The target was a conjugative transposon protein from Bacillota.

Target sequence: MELKYVVPNMEKTFGNLEYAGEGNIEQRRVNGRNTILSRSYNLYSDIQRADDIIVILPVEAGEKHFEVEKRVKLINSRITAEGYKIGNRGFTNYILHADDMIEA

Starting minibinder sequence: GLFPPIDLGFNEFAQEYYKIVLNRFEEAFEEDPTEEGMEDLVEELQRMAYEEVPDEDTRNTVLIMIDMYKEQFARLLRELQ

Predicted complex (target, then binder):
């Protein structure tokens, strides 16, 4: 069975993470009902200082309510790649997933 | 450096690519810090990954690393504005 994700060294790659706010809720409308598929959250990394880091959590993790700048950690983090094209050029986005997010 | 370290887990074959990719992004930002330069570099490195890295897990690791450095490059470009 081939793995379709990588397991990063979170400390060396992302360092300390801080909660930066709620992201999007992914949902699908089926038979007139909205089903929540996942919730995303914005984080700041003290190492990867690009724009907000987005983590996607499963529904089982529940809604997360932290103060902005609260230090957090991710449980069972993993990264996948998603390909897309703009014109004739191909690009890859990384996507950070975790099973849960808790106070660090 | 301007490009922070990335550790996407243990994969001995990916280790050699970490240096290659990092050096290419550092060199490109120093020599040609433009969006077009970044996009050309990313395309070249992605092609290298697909053509030279047969192992799917290693190739996926390299592709993710390329995208993480692309995002850092883009951030550094905005800081030049």
């Amino acid at each position: 069975m081939e793995l379709k994700y990588v397991v990063p060294n979170m400390e060396k790659t992302f360092g300390n993470l801080e909660y930066a706010g709620e992201g999007n809720i992914e949902q699908r409308r089926v038979n007139g009902r909205n089903t929540i598929l996942s919730r995303s959250y914005n984080l700041y990394s003290d190492i990867q200082r690009a724009d907000d880091i987005i983590v996607i959590l499963p529904v089982e993790a529940g809604e997360k309510h932290f103060e902005v700048e609260k230090r957090v950690k991710l449980i069972n983090s993993r990264i996948t790649a998603e390909g897309y094209k703009i014109g004739n050029r191909g690009f890859t986005n990384y996507i950070l997933h975790a099973d849960d997010m808790i106070e660090a | 450096g301007l490009f922070p370290p990335i550790d996407l887990g243990f994969n001995e074959f990916a280790q050699e690519y970490y240096k290659i990719v990092l050096n290419r992004f550092e060199e490109a930002f120093e020599e040609d810090p433009t969006e077009e330069g970044m996009e050309d570099l990313v395309e070249e490195l992605q092609r290298m990954a697909y053509e030279e890295v047969p192992d799917e897990d290693t190739r996926n690791t390299v592709l993710i690393m390329i995208d993480m450095y692309k995002e850092q490059f883009a951030r550094l470009l905005r800081e030049l504005q």

Every structure and effect reported here was computed, not measured.

The first design combined G9Y and D40W and was computed to be strongly negative for binding relative to the starting baseline. Binder G9, in a loop, had lain at the edge of target V7, P8 and N9, while D40 in helix 2 had formed a salt bridge with target R89. No reliable complex was modelled, so crowding of the loop and loss of the charge pair both remained possible causes.

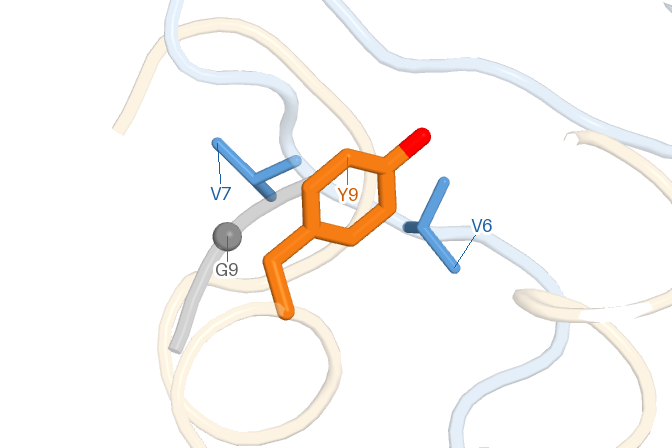
G9Y overlaid on the earlier pose, with the old side chain gray, the new one orange and target V6 and V7 blue. Only one of the repeated predictions is pictured each time, with dashes for its possible hydrogen bonds; some don't hold up in repeat predictions, and the text doesn't count them.

The L8F, D40E and R75N variant was expected to bind far more weakly than the baseline. Binder L8 had rested against target V6, and R75 in helix 3 had hydrogen bonded to the backbone of target R49. D40E preserved the charge facing target R89, but the variant could not be placed with confidence and no single cause could be assigned.

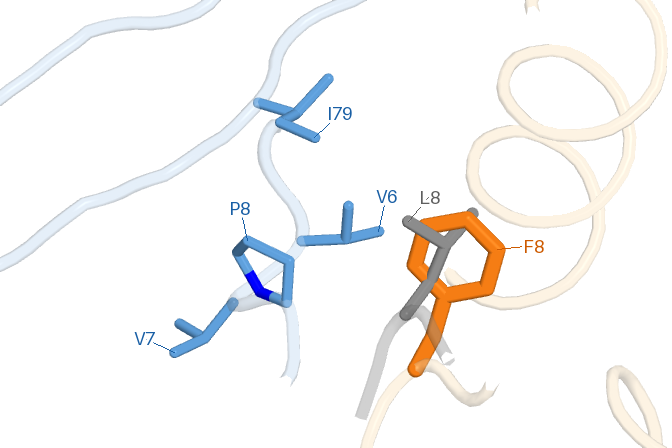
L8F overlaid on the earlier pose, with target V6, V7, P8 and I79.

For E39Y, the computation gave much tighter binding. In helix 2, the glutamate had been paired with target R89. The tyrosine instead packed against target I86 and F91 and made a backbone hydrogen bond with R89, while binder Q46 gained hydrogen bonds to the backbone of target G90 and T92. With binder D40 and E43 already facing R89, covering a hydrophobic patch was probably worth more than another acid. This design became the baseline.

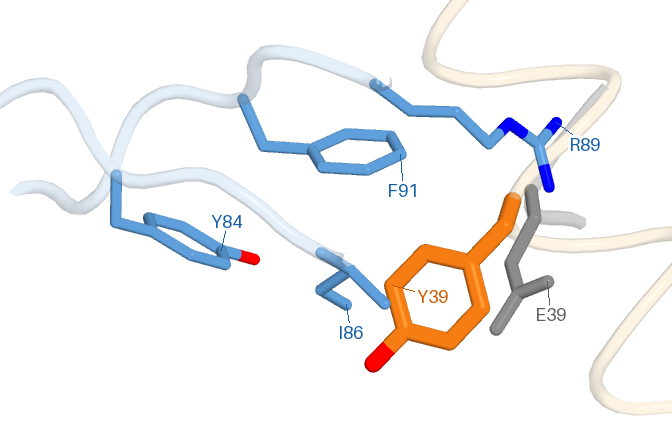
E39Y with target Y84, I86, R89 and F91.

With D7E and R75F, the complex was predicted to form far less readily. Binder E7 kept the loop's contacts and added a salt bridge to target K12. F75 still touched target A50 but lacked the arginine's packing and hydrogen bond with target R49, and binder Q46 lost its bonds to the target backbone. These losses may have outweighed the new charge pair.

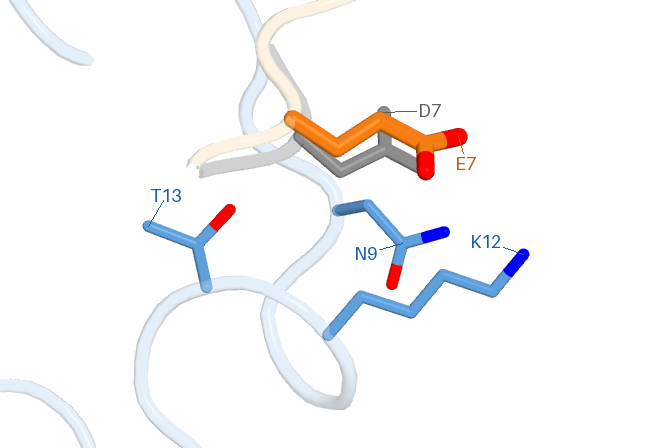
D7E with target N9, K12 and T13.

The binder carrying D7E, D67P and Q72E fell far short of the baseline in predicted binding. Binder D7 had engaged target N9, K12 and T13, D67 had hydrogen bonded to the backbone of target Y94, and Q72 had made little contact. No dependable pose emerged. Proline lacks an amide hydrogen and could have distorted helix 3, although its effect was not isolated.

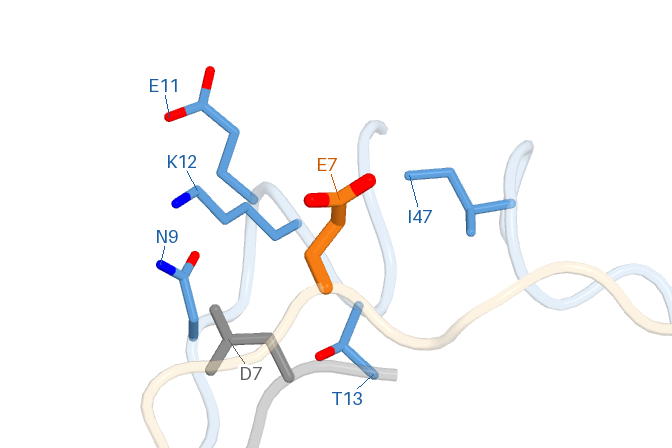
D7E overlaid on the earlier pose, with target N9, K12 and T13.

L8Y alone was computed to be strongly negative for binding. The leucine had packed against target V6 and P8, whereas the variant had no well-defined position on the target. This nonpolar site may have been poorly suited to a larger ring bearing a hydroxyl group.

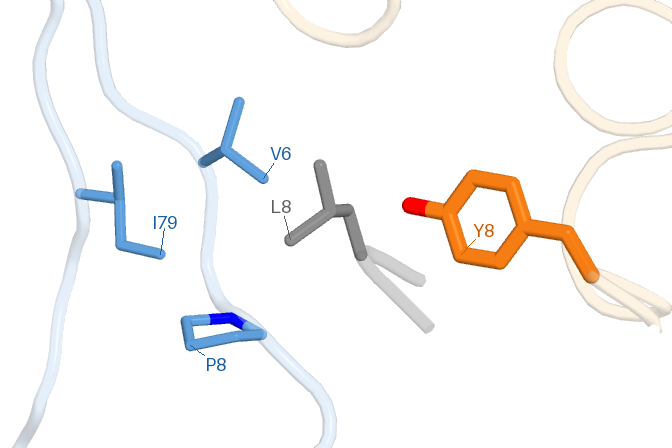
L8Y overlaid on the earlier pose, with target V6, P8 and I79.

The L63Y, M68I and R75A variant, altered along helix 3, was expected to bind more weakly than the baseline. Binder Y63 gained packing against target T92. However, where M68 had reached target F14, Q48 and Y94, the shorter, branched isoleucine reached only Y94, and A75 gave up the contacts with target R49. Reduced reach at either position could have explained the decline.

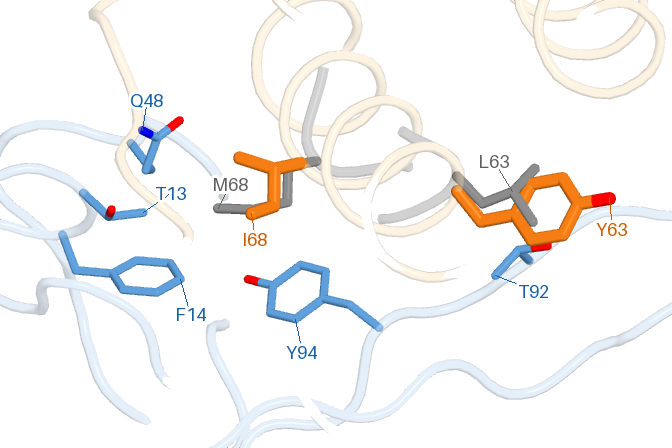
M68I and L63Y with target F14, Q48, T92 and Y94.

For T61L, L63E and I64Y, the computation gave much weaker binding. Binder T61 and L63 had only grazed the target, but I64 had sat against target V6, I79 and Y94. Tyrosine may have overfilled this hydrophobic site, though the modelled complex was too uncertain to show it and the other substitutions could have contributed.

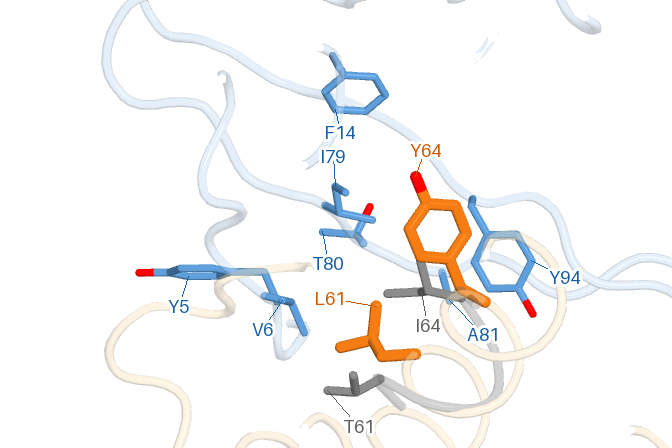
I64Y and T61L with target V6, I79, A81 and Y94.

With I6L, Y39F and E71N, the complex was predicted to form about as readily as before, and the baseline was retained. Binder F39 preserved the packing against target I86 and F91, suggesting that the hydroxyl was dispensable. Binder position 6 remained peripheral, and N71 only brushed target Y94, against which the glutamate had packed.

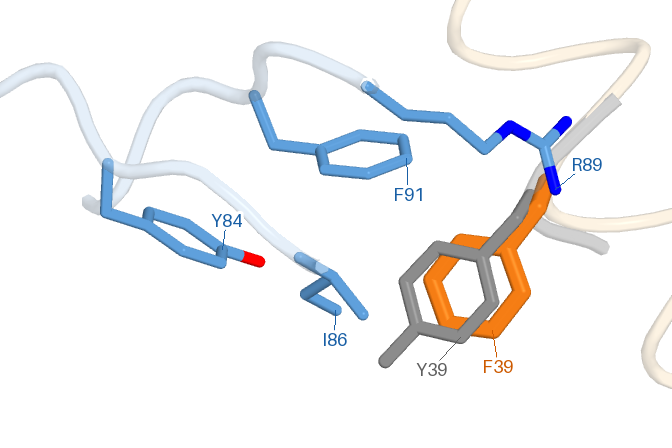
Y39F with target Y84, I86, R89 and F91.

The binder with Y39Q greatly underperformed the baseline in predicted binding. Glutamine lost the contact with target I86 and scarcely reached R89 or F91, and binder Q46 lost its hydrogen bonds to the target backbone. This suggested that the benefit of E39Y had come from adding hydrophobic surface rather than simply removing a charge.

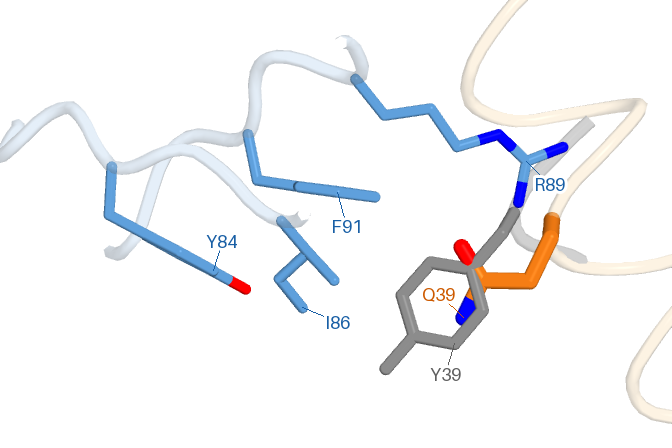
Y39Q with target Y84, I86, R89 and F91.

Together, P5I and V42W were computed to be strongly negative for binding. Binder P5 had lain against target I47 and made a backbone hydrogen bond with Q48, while V42 in helix 2 had contacted target F91. A more flexible loop or crowding beside F91 was plausible, but no trustworthy pose was available to distinguish them.

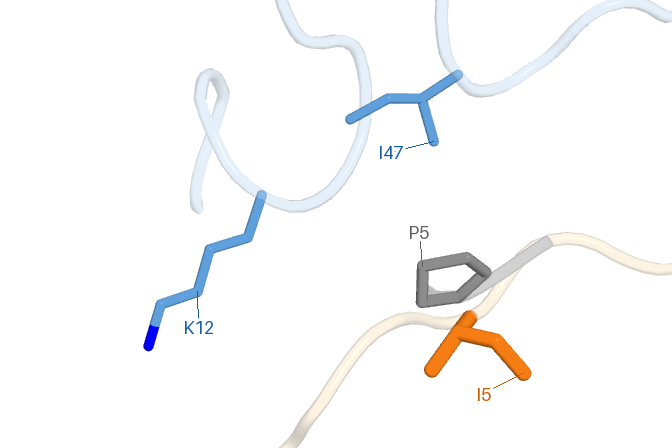
P5I overlaid on the earlier pose, with target K12 and I47.

The E71F variant was expected to bind far more weakly than the baseline. From helix 3, the glutamate had packed against target Y94. The phenylalanine contacted target T13, F14, Q48, D51 and Y94, but did so with the binder in a different pose. Its wider contacts therefore did not imply a better fit, and the ring may have been incompatible with the original arrangement.

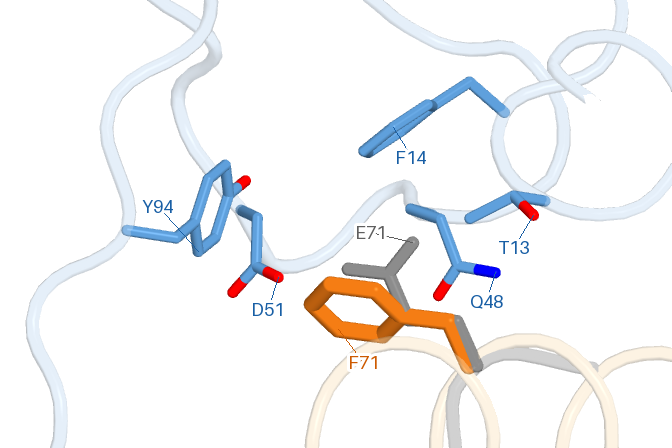
E71F, with the old binder overlaid on the new pose, beside target T13, F14, Q48, D51 and Y94.

For Y39L with N60I, the computation gave tighter binding. Binder L39 packed against target R89 and F91, giving up I86 but keeping the position hydrophobic. In helix 3, N60 had hardly met the target, whereas I60 packed against target K4, possibly along the aliphatic part of the lysine. The contributions were not separated, and both substitutions entered the baseline.

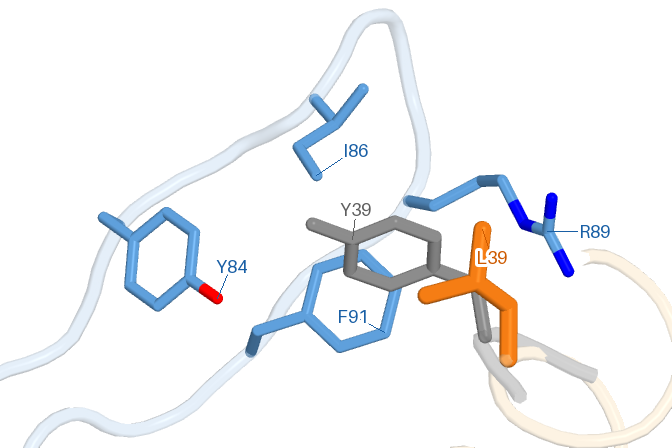
Y39L with target Y84, I86, R89 and F91.

With F13E, L39Y and D67A, the complex was predicted to form more readily. The restored Y39 again covered target I86 and F91. Binder A67 still packed against target N93 and Y94, without the aspartate's hydrogen bond, and may have avoided the cost of partly burying a charge. Position 13 in helix 1 had no stable target contact before or after, so contacts could not explain any effect there. All three were carried forward, with none individually credited.

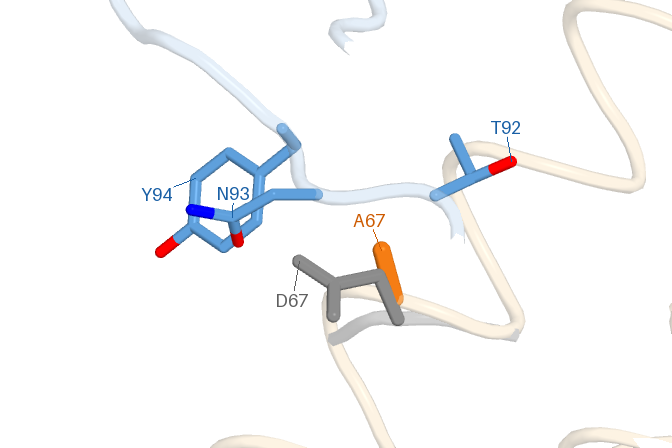
D67A with target T92, N93 and Y94.

The binder with L8W and K70L fell far below this baseline in predicted binding. W8 added target V7 to the leucine's contacts with V6 and P8, but binder I64 lost contact with target V6, and binder E56 with target K4. Position 70 stayed at the fringe of target Y84. The bulky indole may have displaced neighbouring packing, consistent with the other designs bearing a ring at position 8.

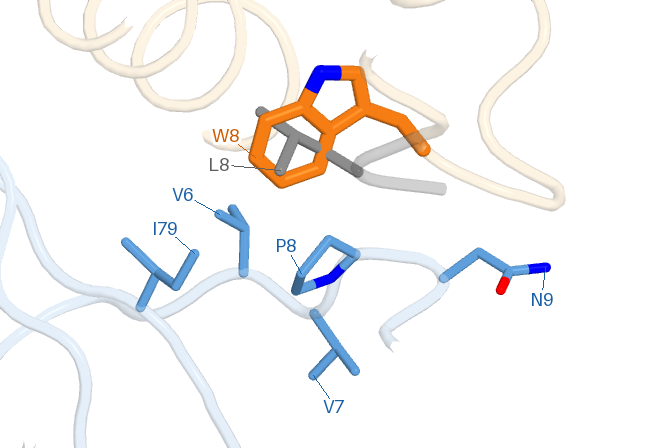
L8W with target V6, V7, P8, N9 and I79.

P4L with D7F was computed to be negative for binding relative to the baseline. Binder L4 kept the packing against target I47 and Q48. F7 retained the backbone hydrogen bonds with target N9 and T13 but no longer packed against N9. Binder G1 and P5 also lost contacts, so the loop may have been less well seated, despite new polar contacts from helix 3.

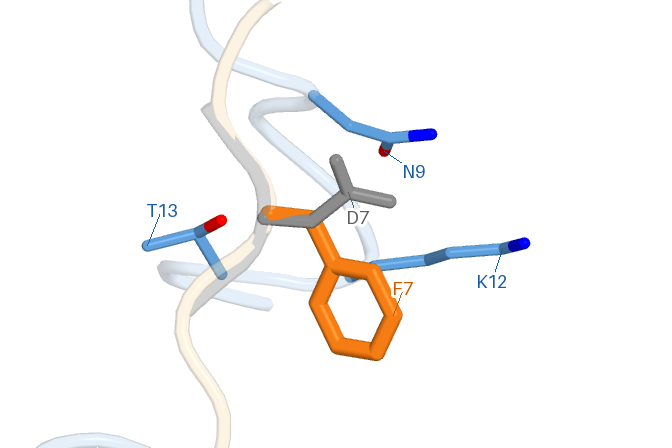
D7F with target N9, K12 and T13.

The best design overall was therefore the one obtained with F13E, L39Y and D67A. It differed from the start by F13E, E39Y, N60I and D67A, and was predicted to bind far better, with a confidently modelled interface.

Final sequence: GLFPPIDLGFNEEAQEYYKIVLNRFEEAFEEDPTEEGMYDLVEELQRMAYEEVPDEDTRITVLIMIAMYKEQFARLLRELQ

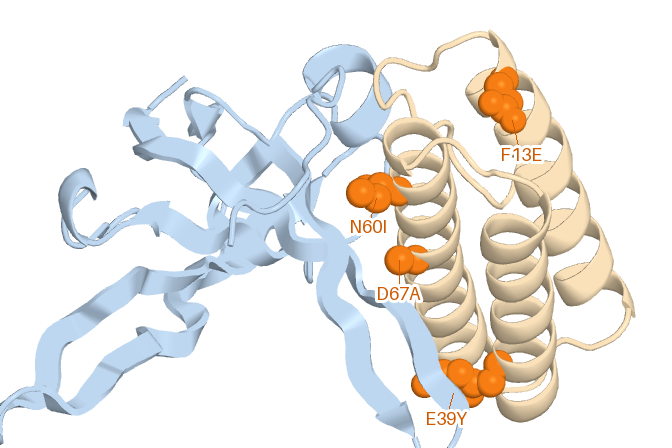
The final complex, with the target pale blue, the binder pale orange and side chains that differ from the start as orange spheres.

Taken together, the predictions most clearly favored a hydrophobic side chain at binder position 39, against target F91 and its neighbours. Tyrosine, phenylalanine and leucine were all accommodated, whereas glutamate and glutamine fared much worse. Around it, binder V42 packed against F91, D40 and E43 paired with target R89, and Q46 hydrogen bonded to the target backbone. Along helix 3, the favored design placed I60 against target K4, I64 against V6 and I79, a small A67 against N93 and Y94, and a long, flexible M68 against F14 and Y94. Binder R75 and R78 paired with target D52. In the binder's loop, P4 and P5 lay on target I47, D7 made backbone hydrogen bonds with target N9 and T13, and an aliphatic L8 met target V6 and P8.

The predictions argued against aromatic residues at binder position 8 and phenylalanine at 71. Less certainly, because the evidence came from combined substitutions, they also disfavored large rings at 7, 9, 40, 42 and 64, proline at 67, and replacement of the loop prolines, M68 or R75.